A binder for this site has to cover a broad patch of nonpolar side chains, spread over helices and strands, while accommodating the charged groups around it. Burying hydrocarbon is generally favorable, whereas stripping water from a charge is costly unless a polar partner takes its place. The target is a transporter substrate-binding domain-containing protein from Chromobacteriaceae, and the binder is a helical miniprotein of 69 residues.

Target sequence: MKVRDNADGATPYQFSHEMMGKVTFVLYSHQAKPLRKIDILRTANLVRYAVEAPPVNWGFPSKSVVNLELSLKQLNLGRVDAVLWAQEEADYLVRKNKLSHIHREHFDDFPDVLFMSCNRRGDFVNQALSRAIRAARASGELQKAYARVHQPYQDWQP

Starting binder: SKLEFFKYLVKKNKPIYKLLMRYVFKSNGISEEEFKNFMKKKEKSPKFIFHRFVFQVLIDFLEYKAFGR

Predicted starting complex, target first:
């Protein structure tokens, strides 16, 4: 599943019929007040934690991230309680900025899909790309390449 | 900072995109030479700097094959 930047009632895009692989989302909290996935889910109907995340329907209260790098810096200072974000971008920023007070917990994995226009042209591209993805998956090569590039979640702390 | 992340992402994902391109050629009867000639016509853009750019170039090429643009 690909996370979108806005939450309008309709998407102008279609997603590929085949997924490329999975994208891992991680719950980032301050190490002095570490949060688990269950802590966020148990209080889903109550605004108990200041969670910043992409603007999608998570099923719990959250504030949309405007600047991820700033949000992670604010988290590192304890000014927000949590940031929920895709591992690849957030971990990059955590390492780049040497943010040493952050606790990481696996949140969930979502399908990583391509997107294209909702029209006859997009339908053709979707079929062509999905056929290629399907073939690469059937050979096993896609899974191997994905695992080498997008390592599984590892429970490490900065 | 955002550009640095996109450069990092493109470099990291290059093996996956190469694999997908090979399967697109194979699955759609497109020769590697034909694709290279299409890319030369689009030389004004960086070839594989951004993750999304690489996929958009592939999408544009397939659209060109389908609709003659």
């Amino acid at each position: 599943m690909k996370v979108r930047d806005n939450a309008d009632g309709a998407t102008p895009y279609q997603f590929s019929h085949e997924m490329m692989g999975k994208v891992t989302f991680v719950l980032y909290s301050h190490q002095a007040k570490p949060l688990r996935k269950i802590d966020i889910l148990r209080t889903a109907n109550l605004v108990r934690y200041a969670v910043e995340a992409p603007p999608v329907n998570w099923g719990f209260p959250s504030k949309s991230v405007v600047n991820l790098e700033l949000s992670l810096k604010q988290l590192n200072l304890g000014r927000v309680d949590a940031v929920l974000w895709a591992q690849e971008e957030a971990d990059y920023l955590v390492r780049k900025n040497k943010l040493s007070h952050i606790h990481r917990e696996h949140f969930d994995d979502f399908p990583d899909v391509l997107f294209m226009s909702c029209n006859r042209r997009g339908d053709f591209v979707n079929q062509a790309l999905s056929r290629a993805i399907r073939a690469a998956r059937a050979s096993g090569e896609l899974q191997k390449a994905y695992a080498r590039v997008h390592q599984p979640y590892q429970d490490w702390q900065p | 900072s955002k550009l640095e992340f996109f450069k990092y992402l493109v470099k990291k994902n290059k093996p996956i995109y190469k694999l997908l391109m090979r399967y697109v050629f194979k699955s759609n009867g497109i020769s590697e030479e034909e694709f290279k000639n299409f890319m030369k016509k689009k030389e004004k853009s960086p070839k594989f700097i951004f993750h999304r750019f690489v996929f958009q170039v592939l999408i544009d090429f397939l659209e060109y094959k389908a609709f003659g643009r």

All structures and effects described here come from computational prediction, and none has been confirmed by experiment. Each mutant carries one or more swaps in the binder and is compared with the parent, meaning the best design up to that point.

The first mutant combines p.Leu9Tyr, p.Asn28Trp and p.Phe67Trp, and ranks about level with the starting design. In binder helix 1, Leu9 only grazes target Glu88, whereas tyrosine lies against both Glu88 and His150. Trp28 trades a hydrogen bond to target Arg131 for nonpolar contact with Val125 and Ala128, and in helix 3 Trp67 rests on target Arg121 as the phenylalanine does. The binder shifts, but the larger rings bring no net gain and are not kept.

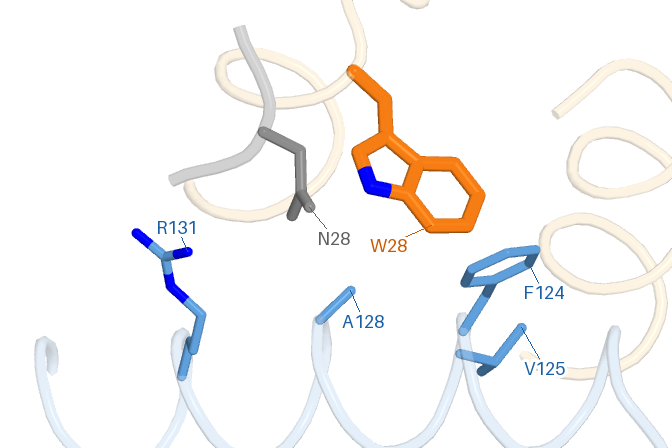
The p.Asn28Trp swap beside target Phe124, Val125, Ala128 and Arg131, with the old side chain in gray, the new one in orange and target residues in blue. Here and below, any dashes link polar atoms that lie close in one sampled model; the text follows the consensus of the predictions, so the two can differ.

Together, p.Glu4His, p.Ser27Asp and p.Glu63Tyr are predicted to be harmless, though no better than the parent. Position 4 gives up a salt bridge with target Lys96 for a hydrogen bond and contact with Tyr92. Asp27, replacing a serine at the fringe of the interface, pairs with target Arg131, while position 63 loses its hold on target Val125. The pose moves, and the gains and losses plausibly cancel.

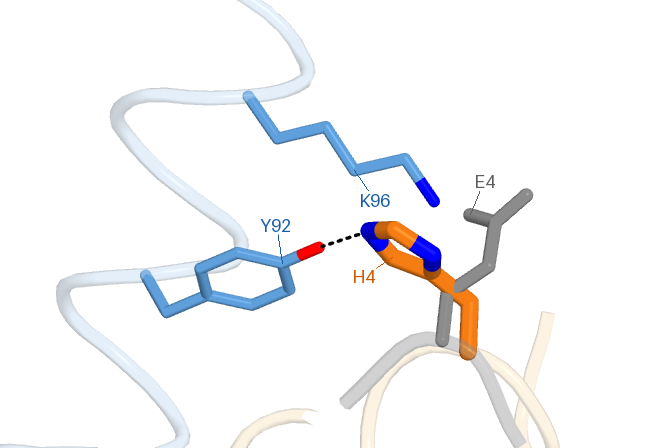
The p.Glu4His swap with target Tyr92 and Lys96.

The single swap p.Ile16Phe leaves the ranking essentially unchanged. From the middle of helix 1, isoleucine touches target Ala145, Tyr146 and Val149; the ring keeps the first two and reaches Met20 and Leu142. Binder Leu20 and Leu19 lose those same new partners, and binder Asn13 loses its hydrogen bond to target His150. The phenylalanine seems mainly to take over surface that its neighbors already cover.

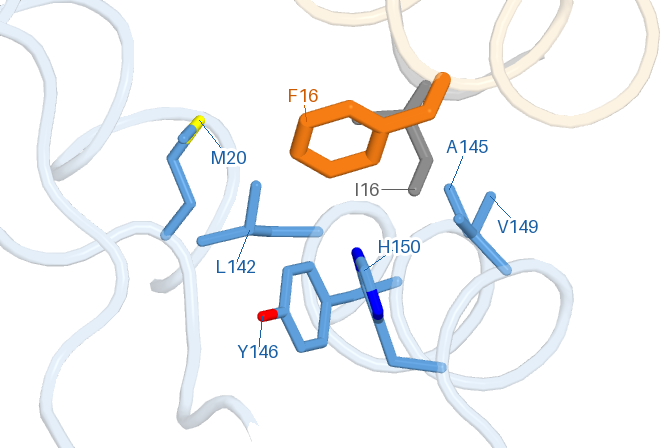
The p.Ile16Phe swap among target Met20, Leu142, Ala145, Tyr146, Val149 and His150.

One helical turn along, p.Leu20Lys is predicted to impair binding severely. The leucine sits among target Met20, Ala132 and Ile133, and with lysine in its place the binder cannot be positioned reliably at all. The likely cause is the cost of burying a charge among side chains that cannot compensate it.

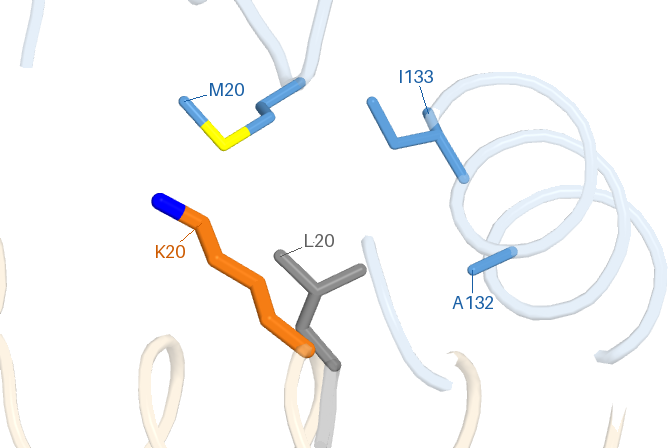
The p.Leu20Lys swap with target Met20, Ala132 and Ile133.

The calculation neither favors nor disfavors the combination of p.Phe5Tyr, p.Lys12Trp and p.Ile59Val. Phe5 lies against target Glu88, Glu89 and Tyr92, but in the shifted pose Tyr5 only brushes Trp85 and Glu89. Trp12 touches target Glu88 without the lysine's salt bridge, and the shorter Val59 loosens the contact with target Val125. That these losses are tolerated suggests the original contacts contribute little here, or are offset by the shift.

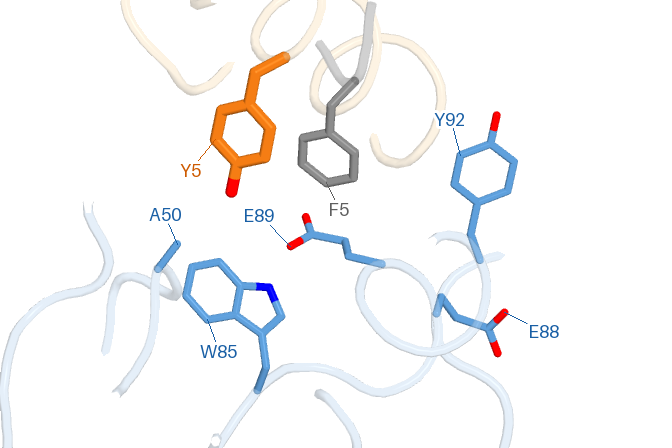
The p.Phe5Tyr swap with target Ala50, Trp85, Glu88, Glu89 and Tyr92.

On its own, p.Ser27Asn is predicted to be neutral. Serine skims target Arg131, Ala132 and Ala135, and the longer asparagine settles against Arg131. A little more contact with a flexible, charged side chain is apparently worth little.

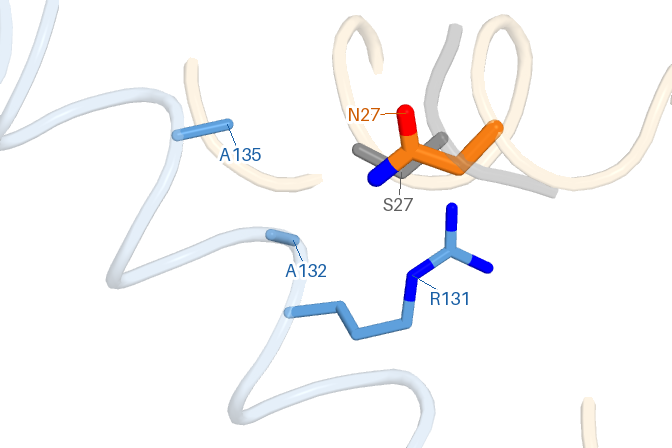
The p.Ser27Asn swap with target Arg131, Ala132 and Ala135.

A mutant bearing p.Arg22Gln, p.Phe55Ile and p.Leu62Ala ranks alongside the parent. Gln22 lacks the arginine's salt bridge to target Glu141. In helix 3, position 55 moves from target Leu114 to Met116, and Ala62 meets only target Phe124, where leucine covers Val125, Ala128 and Leu129. Since so much side chain can be removed without penalty, helix 3 may be only loosely fitted in this parent.

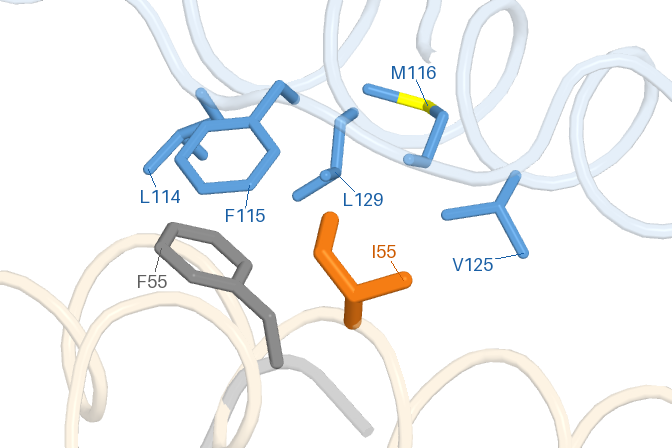
The p.Phe55Ile swap with target Leu114, Phe115, Met116, Val125 and Leu129, the old binder overlaid on the new pose.

Introducing p.Tyr23Gln, p.Phe67Tyr and p.Arg69Phe makes no appreciable difference to predicted binding. Gln23 stays against target Ala132 and Ala135 but lacks the tyrosine's hydrogen bonds to Ser139 and Glu141. Near the binder's C terminus, Tyr67 preserves the contact with target Arg121, and Phe69 removes a positive charge from its vicinity. Relief of that repulsion might balance the lost hydrogen bonds. The starting design remains the parent.

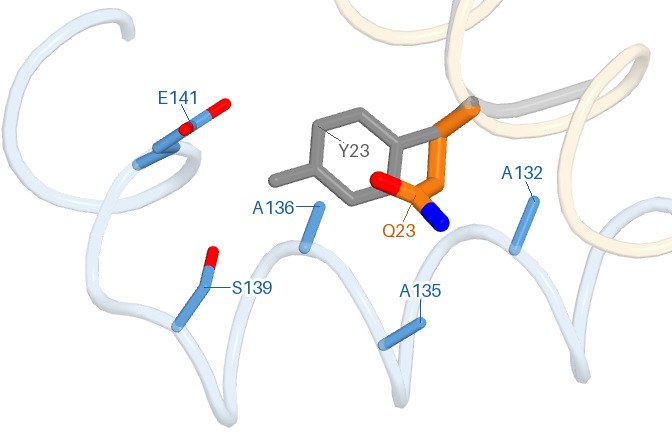
The p.Tyr23Gln swap with target Ala132, Ala135, Ala136, Ser139 and Glu141.

In helix 3, p.Phe53Asp is predicted to improve binding. Neither phenylalanine nor aspartate makes a persistent contact with the target in these models, so the contacts do not explain the gain. The mutant becomes the parent, and Asp53 is carried forward.

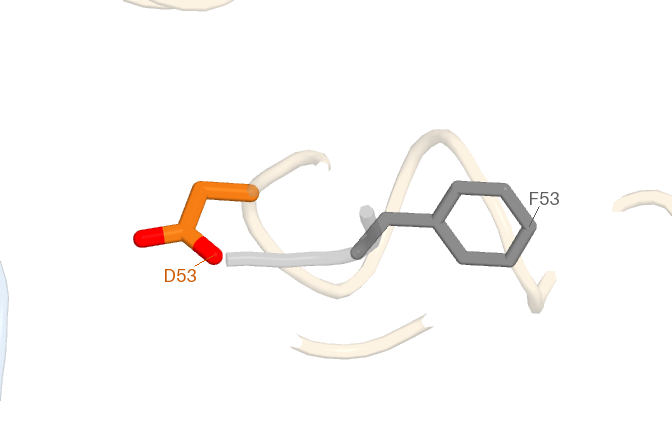
The p.Phe53Asp swap, with the old binder overlaid on the new pose and no target residue near enough to be drawn.

Against this parent, p.Tyr23Lys with p.Ile49Lys and p.Phe61Trp ranks worse. Lys23 still runs along target Ala132, Ala135 and Ala136, and forms a salt bridge with Glu141 in place of the tyrosine's hydrogen bonds. Positions 49 and 61 have no lasting target partner before or after. Binder Leu62 loses target Ala128, but other contacts appear, and the decline cannot be assigned to any one swap.

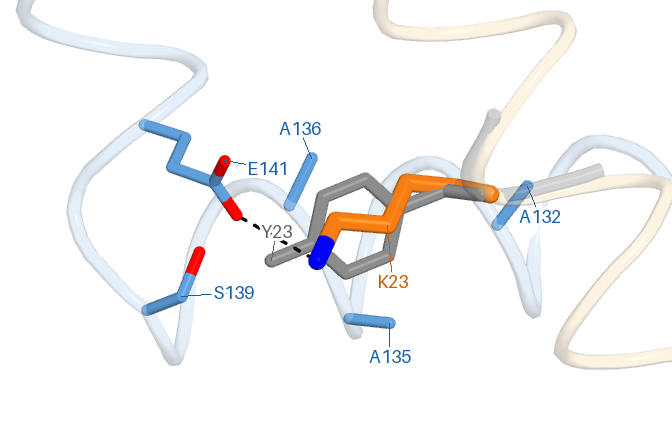
The p.Tyr23Lys swap with target Ala132, Ala135, Ala136, Ser139 and Glu141.

The related set p.Tyr23Lys, p.Val24Ile and p.Phe61Trp is strongly disfavored by the calculation. Lys23 again pairs with target Glu141, and Trp61 again finds no steady partner. Ile24 adds target Leu129 to the valine's contact with Ala132, while binder Asn28 loses its hold on target Ala128 and binder Arg22 its salt bridge to Glu141. The extra bulk at position 24 may disturb the seating of helix 1, although that swap is not tested alone.

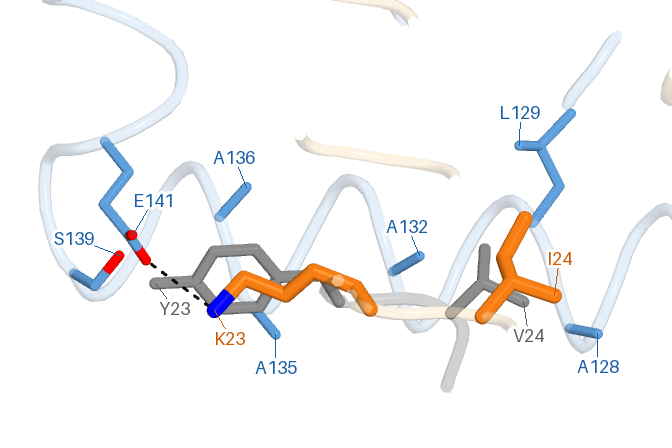
The p.Tyr23Lys and p.Val24Ile swaps with target Ala128, Leu129, Ala132, Ala135, Ala136, Ser139 and Glu141.

Combining p.Phe55Tyr, p.Asp60Asn and p.Phe61Trp, all in helix 3, gives a mutant that ranks far better. The pose shifts, and position 55 leaves target Leu114 while two previously unengaged positions meet the target's strands. Asn60 lies against target Phe115, and Trp61 contacts target Met20, Asp112 and Leu114, with a hydrogen bond to Asp112. An indole suits such a spot, offering a broad nonpolar face and an NH donor. Binder Lys12 and Arg22 lose their salt bridges, while Lys2 gains one with target Glu89.

Because Trp61 also occurs in the two preceding mutants without engaging, its value probably depends on how the helix is seated, perhaps aided by the removal of a charge at position 60. All three swaps pass into the new parent.

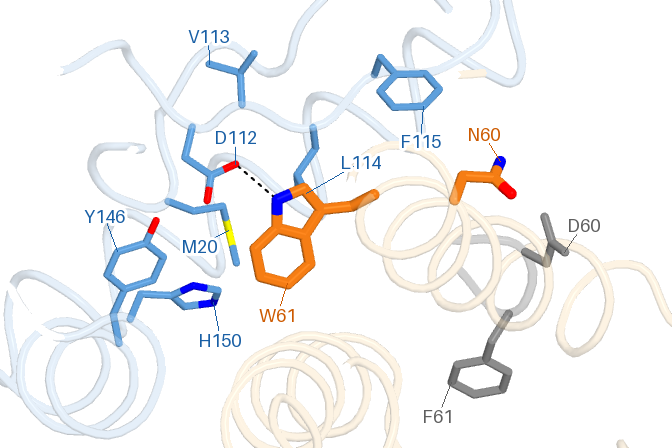
The p.Phe61Trp and p.Asp60Asn swaps with target Met20, Asp112, Val113, Leu114, Phe115, Tyr146 and His150, the old binder overlaid on the new pose.

The swaps p.Phe5Tyr, p.Tyr23Lys and p.Ser45Gly are jointly predicted to be helpful. Tyr5 gives up target Glu88, keeps Glu89 and Tyr92, and adds a hydrogen bond to the Glu89 backbone. Lys23 lays its methylenes on target Ala132 and Ala136 and replaces the hydrogen bonds to Ser139 and Glu141 with a salt bridge to the latter. Position 45, in a loop, stays out of the interface. Both Tyr5 and Lys23 appear earlier in mutants that bring no gain, so the benefit may depend on the new pose or on the glycine. All three are retained.

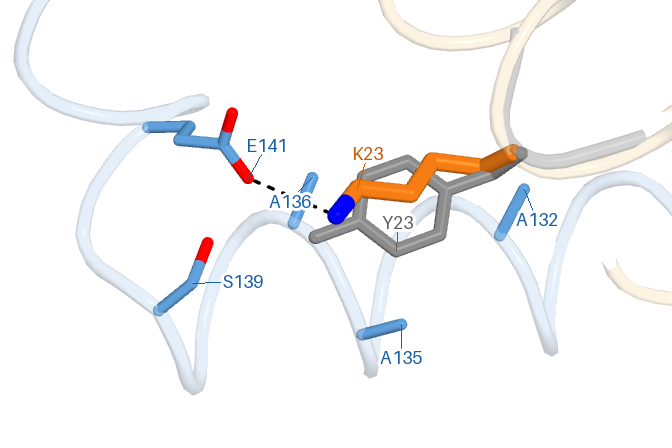
The p.Tyr23Lys swap beside target Ala132, Ala135, Ala136, Ser139 and Glu141.

With p.Asp53Met, p.Leu58Lys and p.Ala66Ser, binding is predicted to be greatly impaired. In the current parent, Asp53 forms a salt bridge with target Arg121, and Leu58 sits against target Leu114 and Leu129. Neither replacement holds a target contact, and Ser66 loses the alanine's glancing approach to target Glu89. The binder shifts, shedding helix 1 contacts as well. Both the broken ion pair and the charge introduced at a nonpolar site are plausible causes.

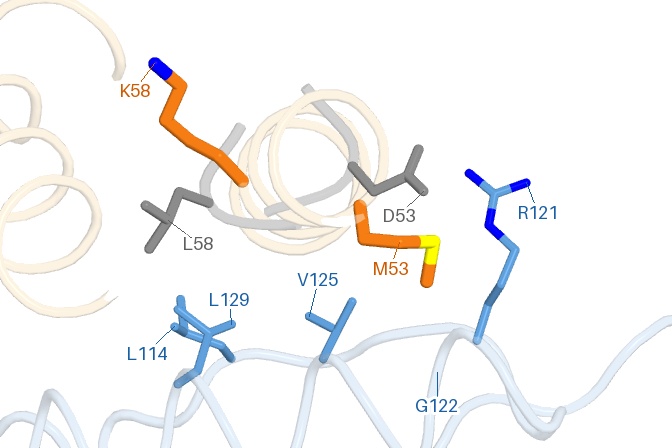
The p.Asp53Met and p.Leu58Lys swaps with target Leu114, Arg121, Gly122, Val125 and Leu129.

The mutant carrying p.Asn60Tyr, p.Lys65His and p.Gly68Phe ranks far worse than the parent. Tyr60 fails to keep the asparagine's contact with target Phe115. Lys65 pairs with target Asp112 and touches His150, whereas the shorter, largely neutral histidine offers only a hydrogen bond to Asp112. Position 68 has no stable partner in either form. The losses along the target strand probably account for the drop, though their shares cannot be separated.

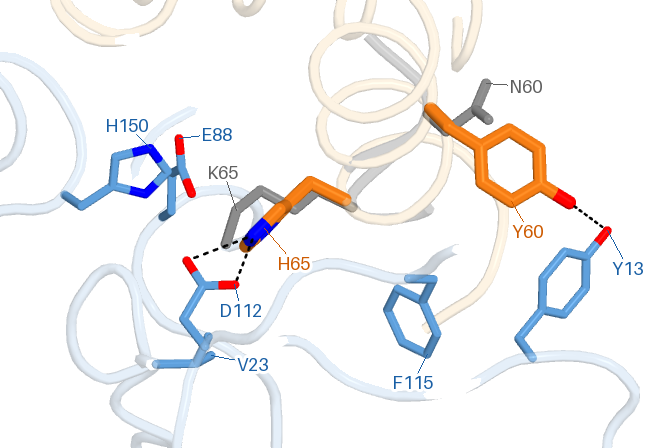
The p.Lys65His and p.Asn60Tyr swaps with target Tyr13, Val23, Glu88, Asp112, Phe115 and His150.

Made alone, p.Asp53Ser is predicted to be very harmful. The salt bridge to target Arg121 disappears, and serine finds no substitute. Nearby, binder Val54 and Val57 lose target Val125, and binder Leu58 loses target Leu129. This suggests that, in the present pose, the carboxylate helps hold the nonpolar face of helix 3 against the target.

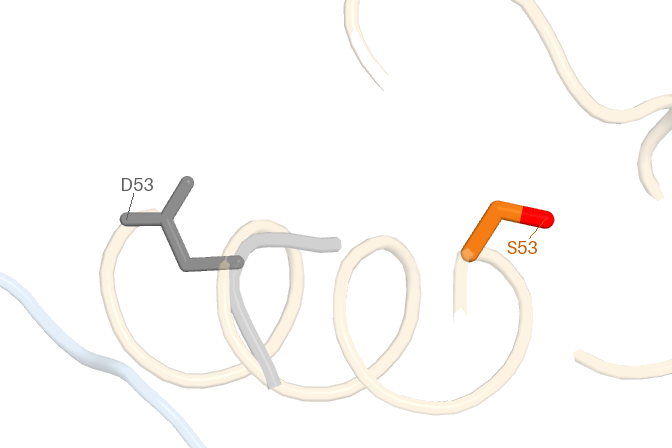
The p.Asp53Ser swap, with the old binder overlaid on the new pose and no target residue within drawing distance.

The best design overall therefore carries p.Phe5Tyr, p.Tyr23Lys, p.Ser45Gly, p.Phe53Asp, p.Phe55Tyr, p.Asp60Asn and p.Phe61Trp. It ranks far better than the starting design, and its interface is predicted with confidence.

Final binder: SKLEYFKYLVKKNKPIYKLLMRKVFKSNGISEEEFKNFMKKKEKGPKFIFHRDVYQVLINWLEYKAFGR

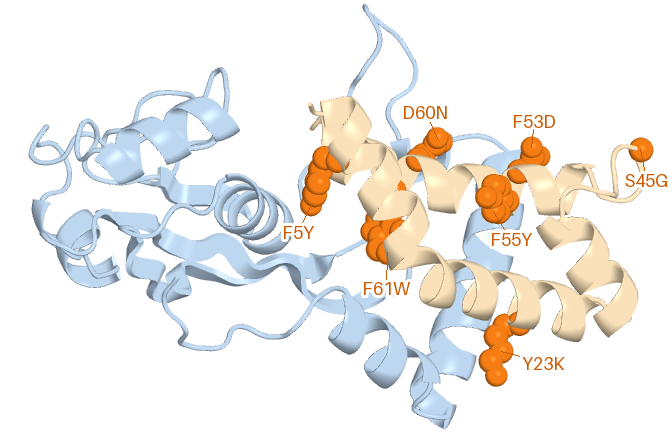
The whole final complex, with the target in pale blue, the binder in pale orange and the side chains that differ from the start as orange spheres.

The predictions favor a binder that covers the nonpolar center of this site with two helices and meets its rim with complementary charges. On helix 1, Leu20 should stay hydrophobic against target Met20, Ala132 and Ile133, while position 16 accepts isoleucine or phenylalanine beside target Ala145 and Tyr146. The best design also has tyrosine at position 5 by target Glu89 and Tyr92, and lysine at position 23 opposite target Glu141, although these are favored only as part of a group.

On helix 3, the clearest preference is for aspartate at position 53, facing target Arg121. Aliphatic side chains at positions 54, 57 and 58 cover the surface around target Leu114, Val125 and Leu129. Grouped swaps further support a compact, neutral asparagine at 60 against target Phe115, tryptophan at 61 among target Met20, Asp112 and Leu114, and lysine at 65 paired with Asp112. Larger rings at peripheral positions such as 9, 28 and 67 bring no computed benefit in the combinations tried. The calculation most strongly disfavors charge at position 20 and loss of the acid at 53, along with combinations that enlarge Val24, put a charge at 58, or replace Asn60 and Lys65 with aromatic side chains.